User: The target is a GP-PDE domain-containing protein from Synechococcales, possibly just one domain of it: MPYISPDSNTDRVFNNADSFAMVFDATWRKLTEKNTYETQNEKIISALDAMSDHPFMISSPETARQVATFRIRLLELD

The starting binder is an antibody Fv: VH: EVQLVESGGGLVQPGGSLRLSCAASGFTFKSLRTHWVRQAPGKGLEWVAVISPALGETAYADSVKGRFTISADTSKNTAYLQMNSLRAEDTAVYYCARRNIESVRAFAYWGQGTLVTVSS VL: DIQMTQSPSSLSASVGDRVTITCRASQDISKGLAWYQQKPGKAPKLLIYSASSLESGVPSRFSGSGSGTDFTLTISSLQPEDFATYYCQQSSSNSATFGQGTKVEIK

Predicted structure:
Amino acid sequence: MPYISPDSNTDRVFNNADSFAMVFDATWRKLTEKNTYETQNEKIISALDAMSDHPFMISSPETARQVATFRIRLLELD
Amino acid sequence: EVQLVESGGGLVQPGGSLRLSCAASGFTFKSLRTHWVRQAPGKGLEWVAVISPALGETAYADSVKGRFTISADTSKNTAYLQMNSLRAEDTAVYYCARRNIESVRAFAYWGQGTLVTVSS
Amino acid sequence: DIQMTQSPSSLSASVGDRVTITCRASQDISKGLAWYQQKPGKAPKLLIYSASSLESGVPSRFSGSGSGTDFTLTISSLQPEDFATYYCQQSSSNSATFGQGTKVEIK
């Protein structure tokens, strides 16, 4: 039975931009696999909503959104 | 403009059932979680349930777990709250609510509410 | 579960008064706190998010402060339209908890 326990805190993300970026990249790939979006803005909204519990998003939301924007550009590299 | 409209409230006897609807317009329904929050007459706000259509996640307050089921139909931009085994303490105005991504975990958008009365 | 304890439960004030409402979380929630205003028969209205960020369109007489477990909403000069009930809130992506509310009445 899957559950989240106190011991899963060893997998808990840290309050910094690099941890946020790593989790964001994984989230973006998962959303790409699971969903079809009419616009990239809709996908961005899904990703930020999914990241809403990340400590960096909570403490530094404007910076976190800027990091997310940068990650998207890297993940969608031309 | 973003709008949320609840419907389906009414009078029901204890042990009965109702289904509430939250119709969304003016924003991307699939992309955001939809929450239900209720308020008993003269009382405070109580969070009830959430659904994320994009992630397939749901969660419930302990007070309703096992009796209420939240669901969504993305083709109709509508979330539903199926309420079974209703009790007098479920009497409340039921709101649906959604966050703005800028308002991190805060509810920027609310519907007008729909009244559920559970009474003999 | 995180519990939110709000005080006072009610207060009476005059137009022009400075009003302070407090909210205490049962554990550290960093800046993850929001404040709402609710008038009778209406849905809540978001005032403050992330403890101190003012929602668009909200008058600057409203301000929020705090981090960790102790939070304050301040109305610097109470106006007639500010008589309402105020709620604090914390949440995760899969839950939310509200304080029990503070009713602000005309003295």

How does it sit?

Reply: Every structure and binding outcome here is computed, and none is measured. Numbering is sequential along each chain, with H: marking heavy-chain residues, L: light-chain residues, and no prefix the target's.

CDR-H1 lies along the helix carrying E42, I45, S46 and D49. CDR-H2 meets the loop at N35, CDR-H3 reaches from I45 and L48 across to I58 and R65, and CDR-L3 touches D53.

User: Step 1 combines H:R33G, H:E102Y and L:G32L. In CDR-H1, H:R33 forms a salt bridge with D49 and hydrogen-bonds to its backbone. H:E102 grazes R65, and L:G32 grazes I58. Do these mutations impair predicted binding?

Reply: Yes, severely, so the starting design remains the template, our best so far. No reliable bound structure emerges. Glycine cannot pair with D49, a plausible cause, though either bulkier replacement could contribute.

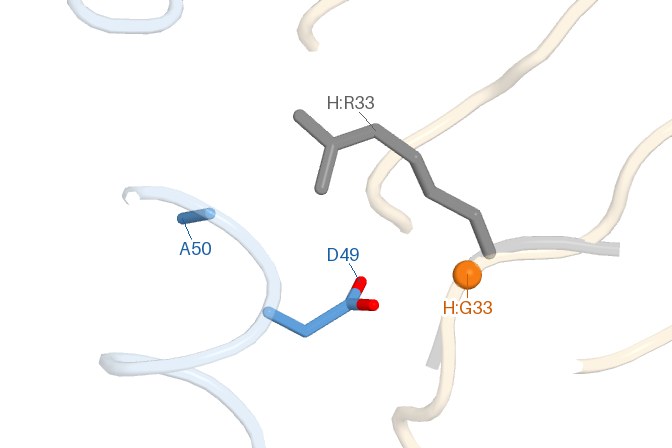
H:R33G beside D49 and A50, with the old side chain gray, the new one orange and target residues blue. In every panel, a dashed line is a polar contact in that particular model; the discussion ignores those that don't recur across predictions.

User: Step 2 is H:T28R, H:A54L and L:S92K. H:T28 rests against E42, the H:A54 backbone hydrogen-bonds to N35, and L:S92 brushes D53. Should this variant be considered a downgrade?

Reply: Yes, a large predicted downgrade, with no dependable pose. Adding positive charges near acidic residues looks attractive, but all three side chains grow, and crowding may outweigh any attraction.

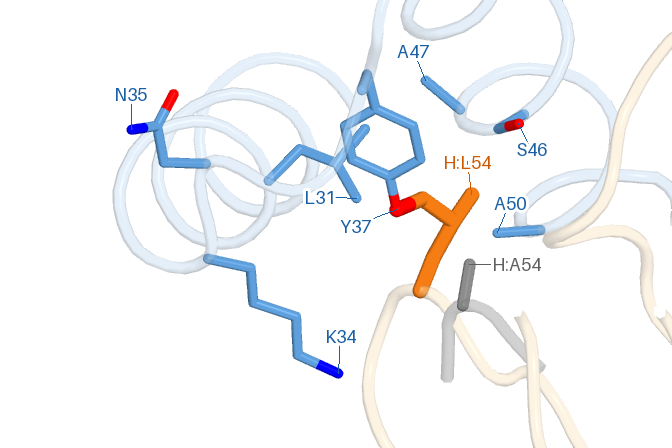
H:A54L among L31, K34, N35, Y37 and S46.

User: Step 3 is H:L32I, L:S30A and L:S50D. H:L32 sits against I45 and D49, while neither serine holds a lasting contact. How do you rate it?

Reply: Harmful to binding, most likely, and the predicted placement is uncertain. Isoleucine branches close to the backbone and may fit this helix poorly, but the light-chain mutations cannot be excluded.

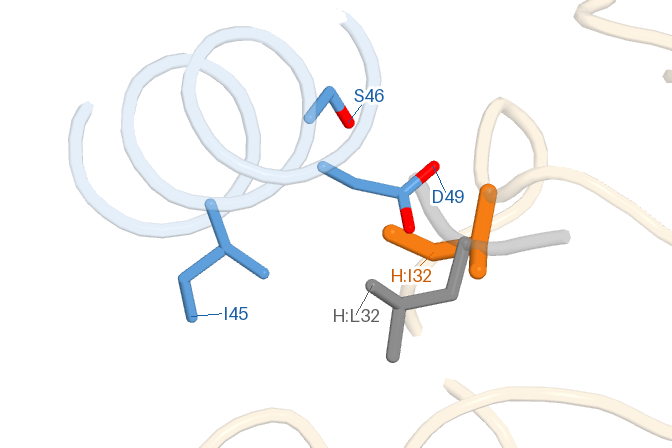
H:L32I with I45, S46 and D49.

User: Step 4 brings H:T28I, H:K30S and L:S93P. H:T28 contacts E42, H:K30 lies against Y37 and hydrogen-bonds to the T36 backbone, and L:S93 hydrogen-bonds to D53. Characterise the outcome.

Reply: Greatly impaired binding is predicted, without a trustworthy pose. Proline has neither a hydroxyl nor a backbone NH for D53, and serine lacks lysine's reach, so both ends of the interface may suffer.

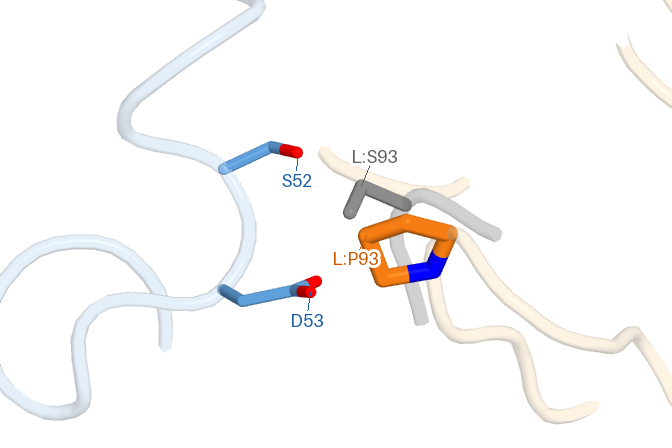
L:S93P laid onto the template's pose, near S52 and D53.

User: Step 5 is H:R33H alone, replacing the arginine paired with D49. Does it undermine what the template does well?

Reply: Yes, badly: the prediction no longer settles on a complex. Histidine is shorter and mostly uncharged, so D49 probably needs arginine's reach and charge. Losing that arginine could also account for step 1.

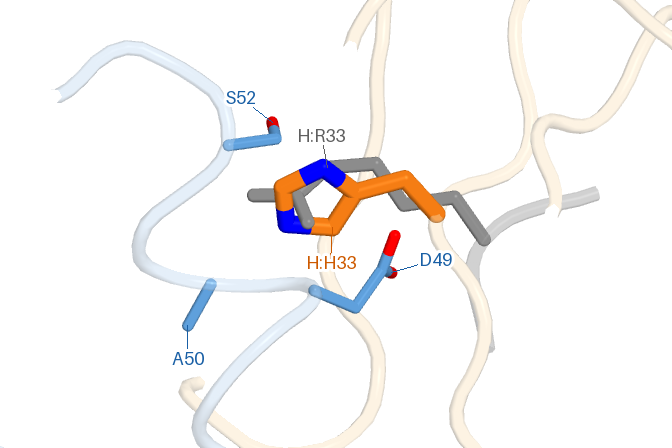
H:R33H with D49, A50 and S52.

User: Step 6 takes H:A54L by itself, where the CDR-H2 backbone bonds to N35. Evaluate its effect on affinity.

Reply: No discernible effect on predicted affinity, and the template stays. The pose shifts, with leucine contacting T36, Y37, E42 and S46 and its backbone bonding to T36. H:K30 trades its T36 bond for a salt bridge with E38, while L:S93 lets go of D53. Gains and losses seem to cancel, which suggests step 2's decline involves its other mutations.

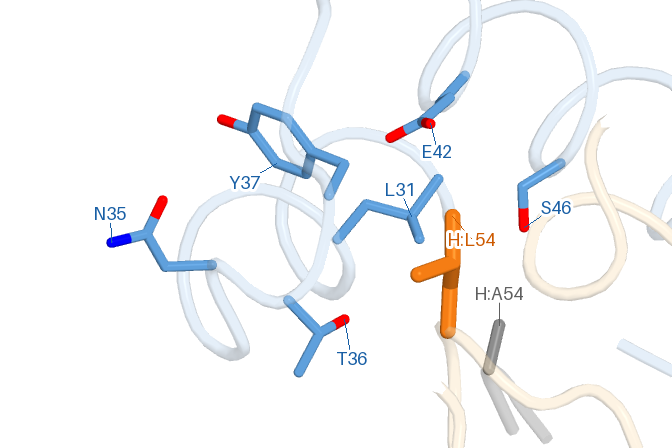
H:A54L amid N35, T36, Y37, E42 and S46.

User: Step 7 is H:L55G, H:E102Q and L:G32R. H:L55 lightly touches the target's K30, L31 and A50, while the others skim R65 and I58, respectively. Is binding impaired?

Reply: Yes, predicted binding falls sharply, leaving no credible pose. Lost hydrophobic cover or lost charge near R65 could matter. As in step 1, L:G32 also becomes bulky where space may be limited.

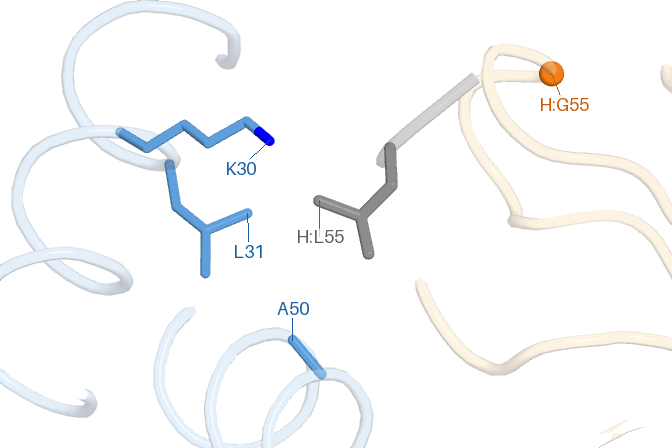
H:L55G overlaid on the template's pose, beside target K30, L31 and A50.

User: Step 8 is H:L32Y, H:R99T and H:R105K. H:L32 contacts I45 and D49. In CDR-H3, H:R99 hydrogen-bonds to S52, and H:R105 lies against S52 and I58 while pairing with D53. Is this a downgrade?

Reply: No, a predicted upgrade, and it becomes the template. Tyrosine keeps the I45 contact, threonine hydrogen-bonds to D49, and lysine preserves the D53 salt bridge. H:R33 now bridges both D49 and D53, and L:S92 meets I58, although L:S93 loses its D53 bonds. Thinning the arginine cluster may let H:R33 settle better, but no mutation earns individual credit.

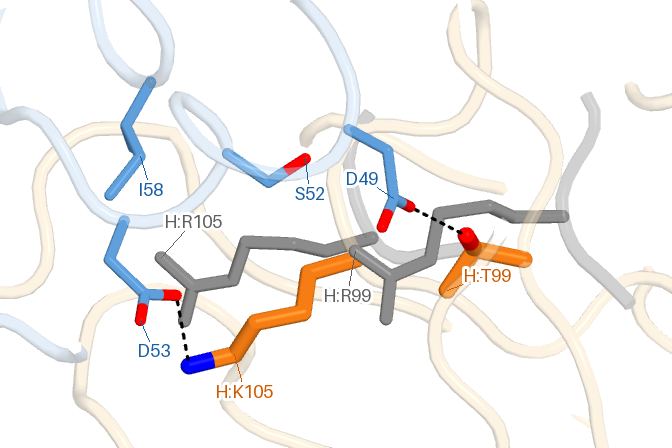
H:R105K and H:R99T with D49, S52, D53 and I58.

User: Step 9 is L:S91Y, at a CDR-L3 serine that just reaches I58. How does it rate?

Reply: Beneficial, most likely, so the tyrosine joins the template. It too only skims I58 in the model, and L:S92 loses its close contact there. The contacts do not explain the gain, though the ring might brace neighbouring loops.

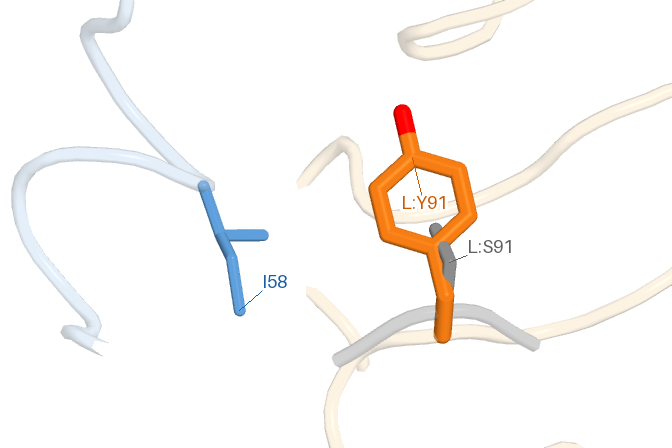
L:S91Y next to I58.

User: Step 10 is H:I101V. This CDR-H3 isoleucine nestles against I45, L48 and D49, with its backbone hydrogen-bonded to R65. What is the outcome?

Reply: Essentially unchanged predicted binding, so the template keeps isoleucine. Valine gives up D49 but retains I45, L48 and the R65 bond. Either branched hydrophobic side chain appears to cover this patch adequately.

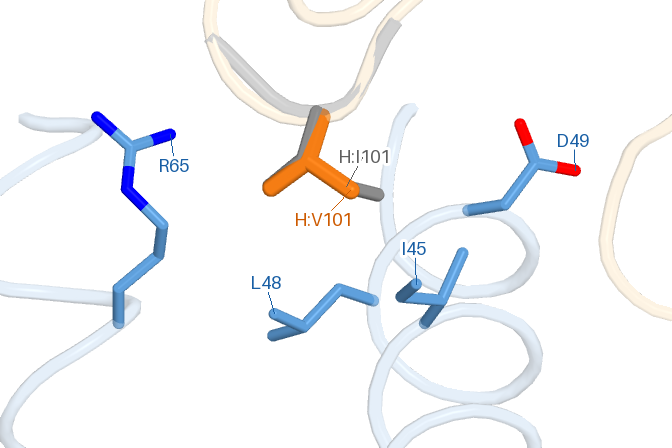
H:I101V with I45, L48, D49 and R65.

User: Step 11 is H:R33F, at the arginine now pairing with D49 and D53. Does it undermine the template?

Reply: Yes, predicted binding deteriorates drastically, and no convincing pose remains. Phenylalanine supplies bulk without charge or side-chain hydrogen bonds. Together with histidine and glycine, it suggests that this acidic site needs a charged partner.

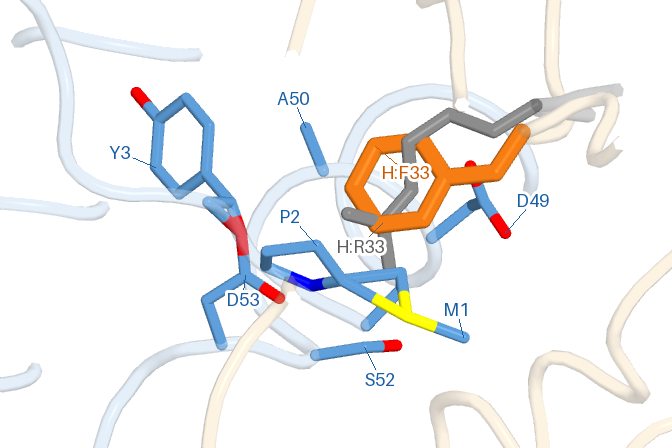
H:R33F superimposed on the template's pose, near Y3, D49, S52 and D53.

User: Step 12 is H:E57F, H:K105I and L:S30D. H:E57 pairs with the target's K30, H:K105 contacts S52 and pairs with D53, and L:S30 brushes S59. What happens to affinity?

Reply: Predicted affinity decreases greatly. Phenylalanine finds no stable partner, isoleucine only grazes S52, and H:I101 loses D49. Aspartate does settle against S59. Removing the salt bridges is the likely cost, though their shares cannot be separated.

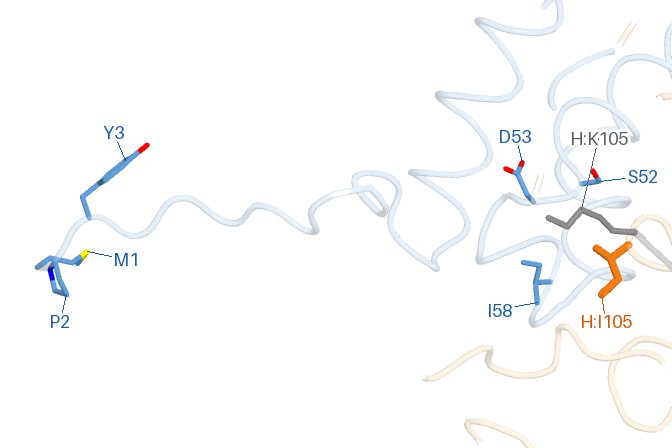
H:K105I near Y3, S52, D53 and I58.

User: Step 13 is H:V104Q. This CDR-H3 valine fits against S52, I58 and P61. Does the mutation impair binding?

Reply: Yes, binding is predicted to weaken. Glutamine contacts M57 in place of those residues. A long polar side chain probably suits this largely nonpolar surface less well than compact valine.

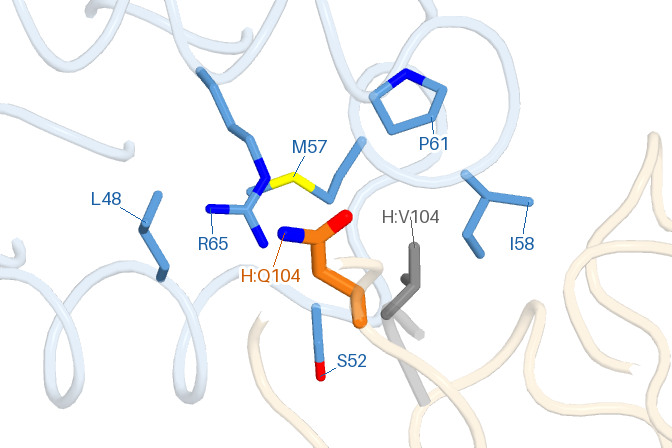
H:V104Q among S52, M57, I58 and P61.

User: Step 14 is L:S30P, L:G32S and L:S95P. In CDR-L1, L:S30 skims S59 and L:G32 skims I58, while L:S95 in CDR-L3 has no regular partner. Would you call it a downgrade?

Reply: No, a predicted upgrade, and all three enter the template. Neither proline holds a target contact, and serine still only brushes I58. H:K105 gains contact with I58, while H:R33 loses its bond to the D49 backbone. Contacts explain little here; replacing glycine and adding prolines may stiffen the loops in a useful shape.

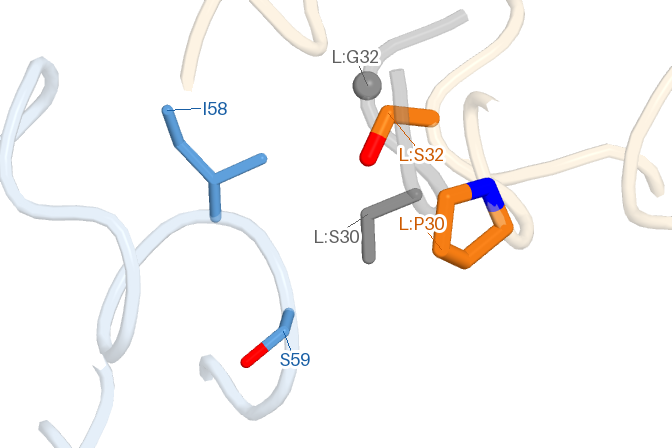
L:G32S and L:S30P beside I58 and S59.

User: Step 15 is L:N94Y, where a CDR-L3 asparagine lightly touches D53. Rate this mutation.

Reply: Very harmful to binding, according to the prediction. Yet tyrosine lies against Y3 and D53 and hydrogen-bonds to D53, and H:R33 regains its bond to the D49 backbone. These added contacts leave the decline unexplained, although the ring might crowd the target's N-terminus.

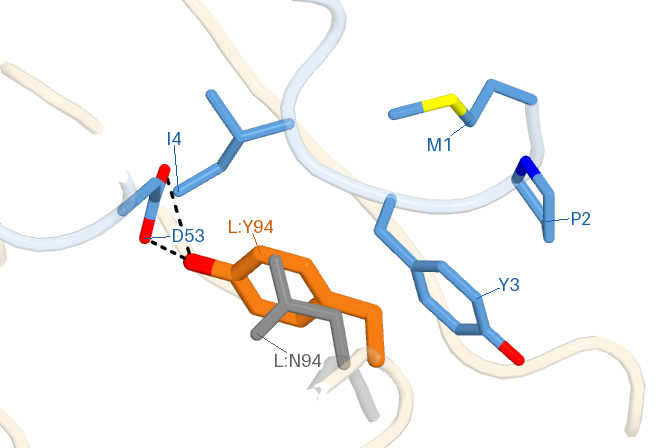
L:N94Y with M1, P2, Y3, I4 and D53.

User: Step 16 is L:S32G, L:Y91F and L:S92R, all at residues that graze I58. Characterise the result.

Reply: Impaired binding is predicted. Glycine still skims I58, phenylalanine presses against it, and arginine contacts both P55 and I58, while H:K105 loses I58. Restored flexibility, the missing tyrosine hydroxyl or a charge beside nonpolar residues could each contribute.

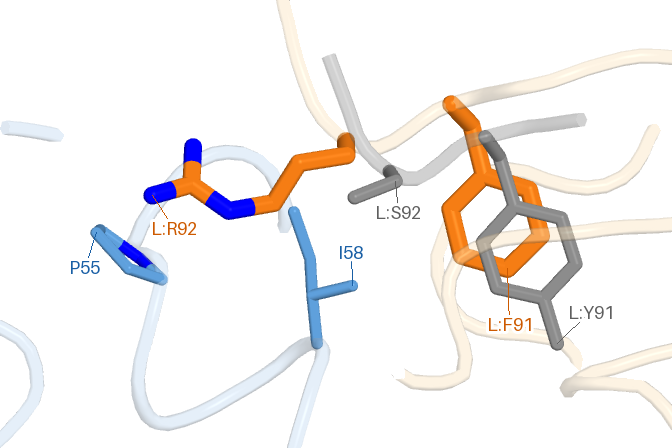
L:S92R and L:Y91F with P55 and I58.

User: Step 17 is H:T28Y, H:K30H and L:S92I. H:T28 now hydrogen-bonds to E42, H:K30 lies along N35 and Y37 and bonds to the T36 backbone, and L:S92 brushes I58. Does this undermine the template?

Reply: Yes, modelled binding declines. Tyrosine contacts Y37 and E42 without the hydrogen bond, histidine bonds to N35 instead of T36, and isoleucine merely grazes I58. H:S31 and H:R33 gain hydrogen bonds, but H:T99 loses D49 and H:I101 loses I45. Rearranging the edge may loosen the centre.

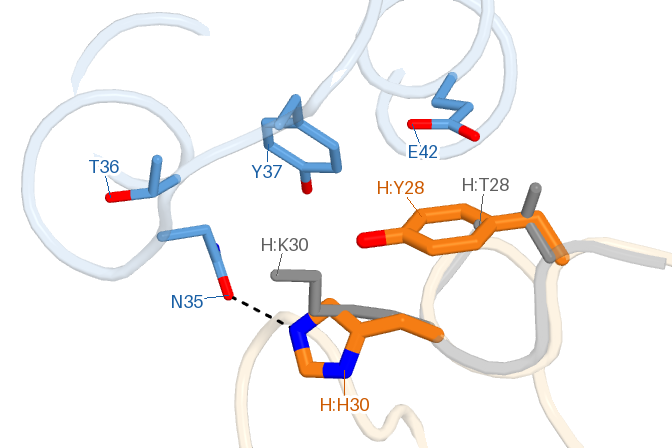
H:K30H and H:T28Y with N35, T36, Y37 and E42.

User: Step 18 is H:T28K, H:S31N and H:L55I. H:T28 bonds to E42, H:S31 bonds to the E42 backbone and sits against I45 and S46, and H:L55 rests on the target's K30 and L31. Evaluate the effect on affinity.

Reply: Computed affinity drops steeply. Lysine forms salt bridges with E38 and E42, and isoleucine keeps leucine's partners. Asparagine, however, retains only S46, and H:T99 loses its D49 bond. Perhaps serine's close fit against the helix matters more than the added charge pairs.

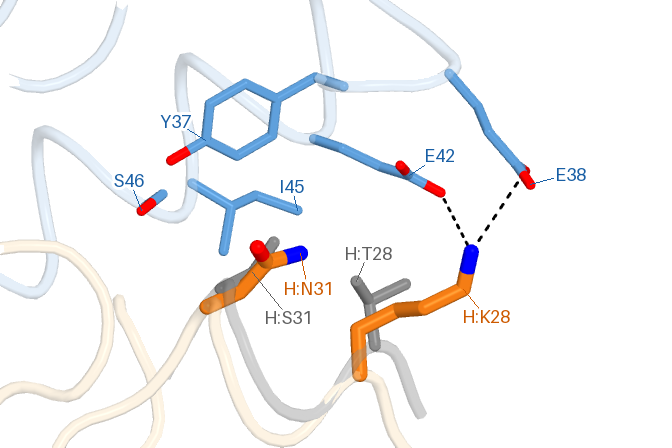
H:S31N and H:T28K with Y37, E38, E42, I45 and S46.

User: Which design comes out best, and what does this target want?

Reply: The template from step 14 is best: VH: EVQLVESGGGLVQPGGSLRLSCAASGFTFKSYRTHWVRQAPGKGLEWVAVISPALGETAYADSVKGRFTISADTSKNTAYLQMNSLRAEDTAVYYCARTNIESVKAFAYWGQGTLVTVSS VL: DIQMTQSPSSLSASVGDRVTITCRASQDIPKSLAWYQQKPGKAPKLLIYSASSLESGVPSRFSGSGSGTDFTLTISSLQPEDFATYYCQQYSSNPATFGQGTKVEIK

It carries H:L32Y, H:R99T, H:R105K, L:S30P, L:G32S, L:S91Y and L:S95P. It is predicted to bind far better than the starting design, with a confidently modelled interface.

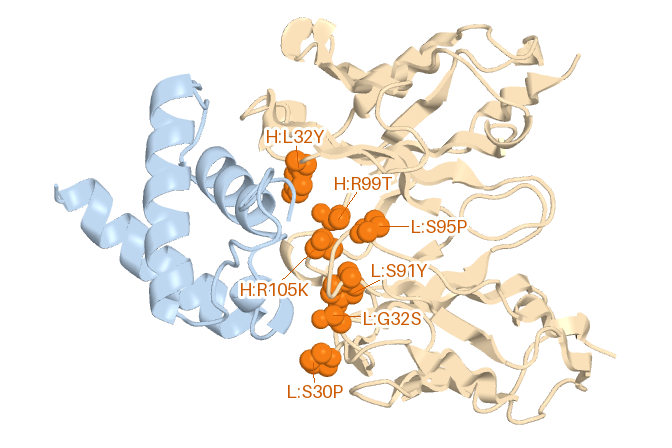
The whole final complex, with the target pale blue, the binder pale orange and side chains that differ from the start as orange spheres.

Above all, the predictions favor arginine at H:33, facing D49 and D53. They also favor compact hydrophobic side chains at H:101, over I45 and L48, and at H:104, against I58 and P61.

Less certainly, since these positions change only in groups, they favor lysine at H:105 for D53, threonine at H:99 for D49, tyrosine at H:32 against I45, and glutamate at H:57 for the target's K30. The same caution applies to keeping small hydroxyl residues at H:28 and H:31 beside E42, and lysine at H:30 along the N35 to Y37 loop. In the light chain, they favor tyrosine at L:91 and the prolines at L:30 and L:95 together with serine at L:32, perhaps for loop support.

They argue against stripping the central charge pairs, putting glutamine at H:104 or tyrosine at L:94, and, more tentatively, adding bulk at H:28, L:32 or L:92. Extra contacts at the rim do not by themselves improve predicted binding.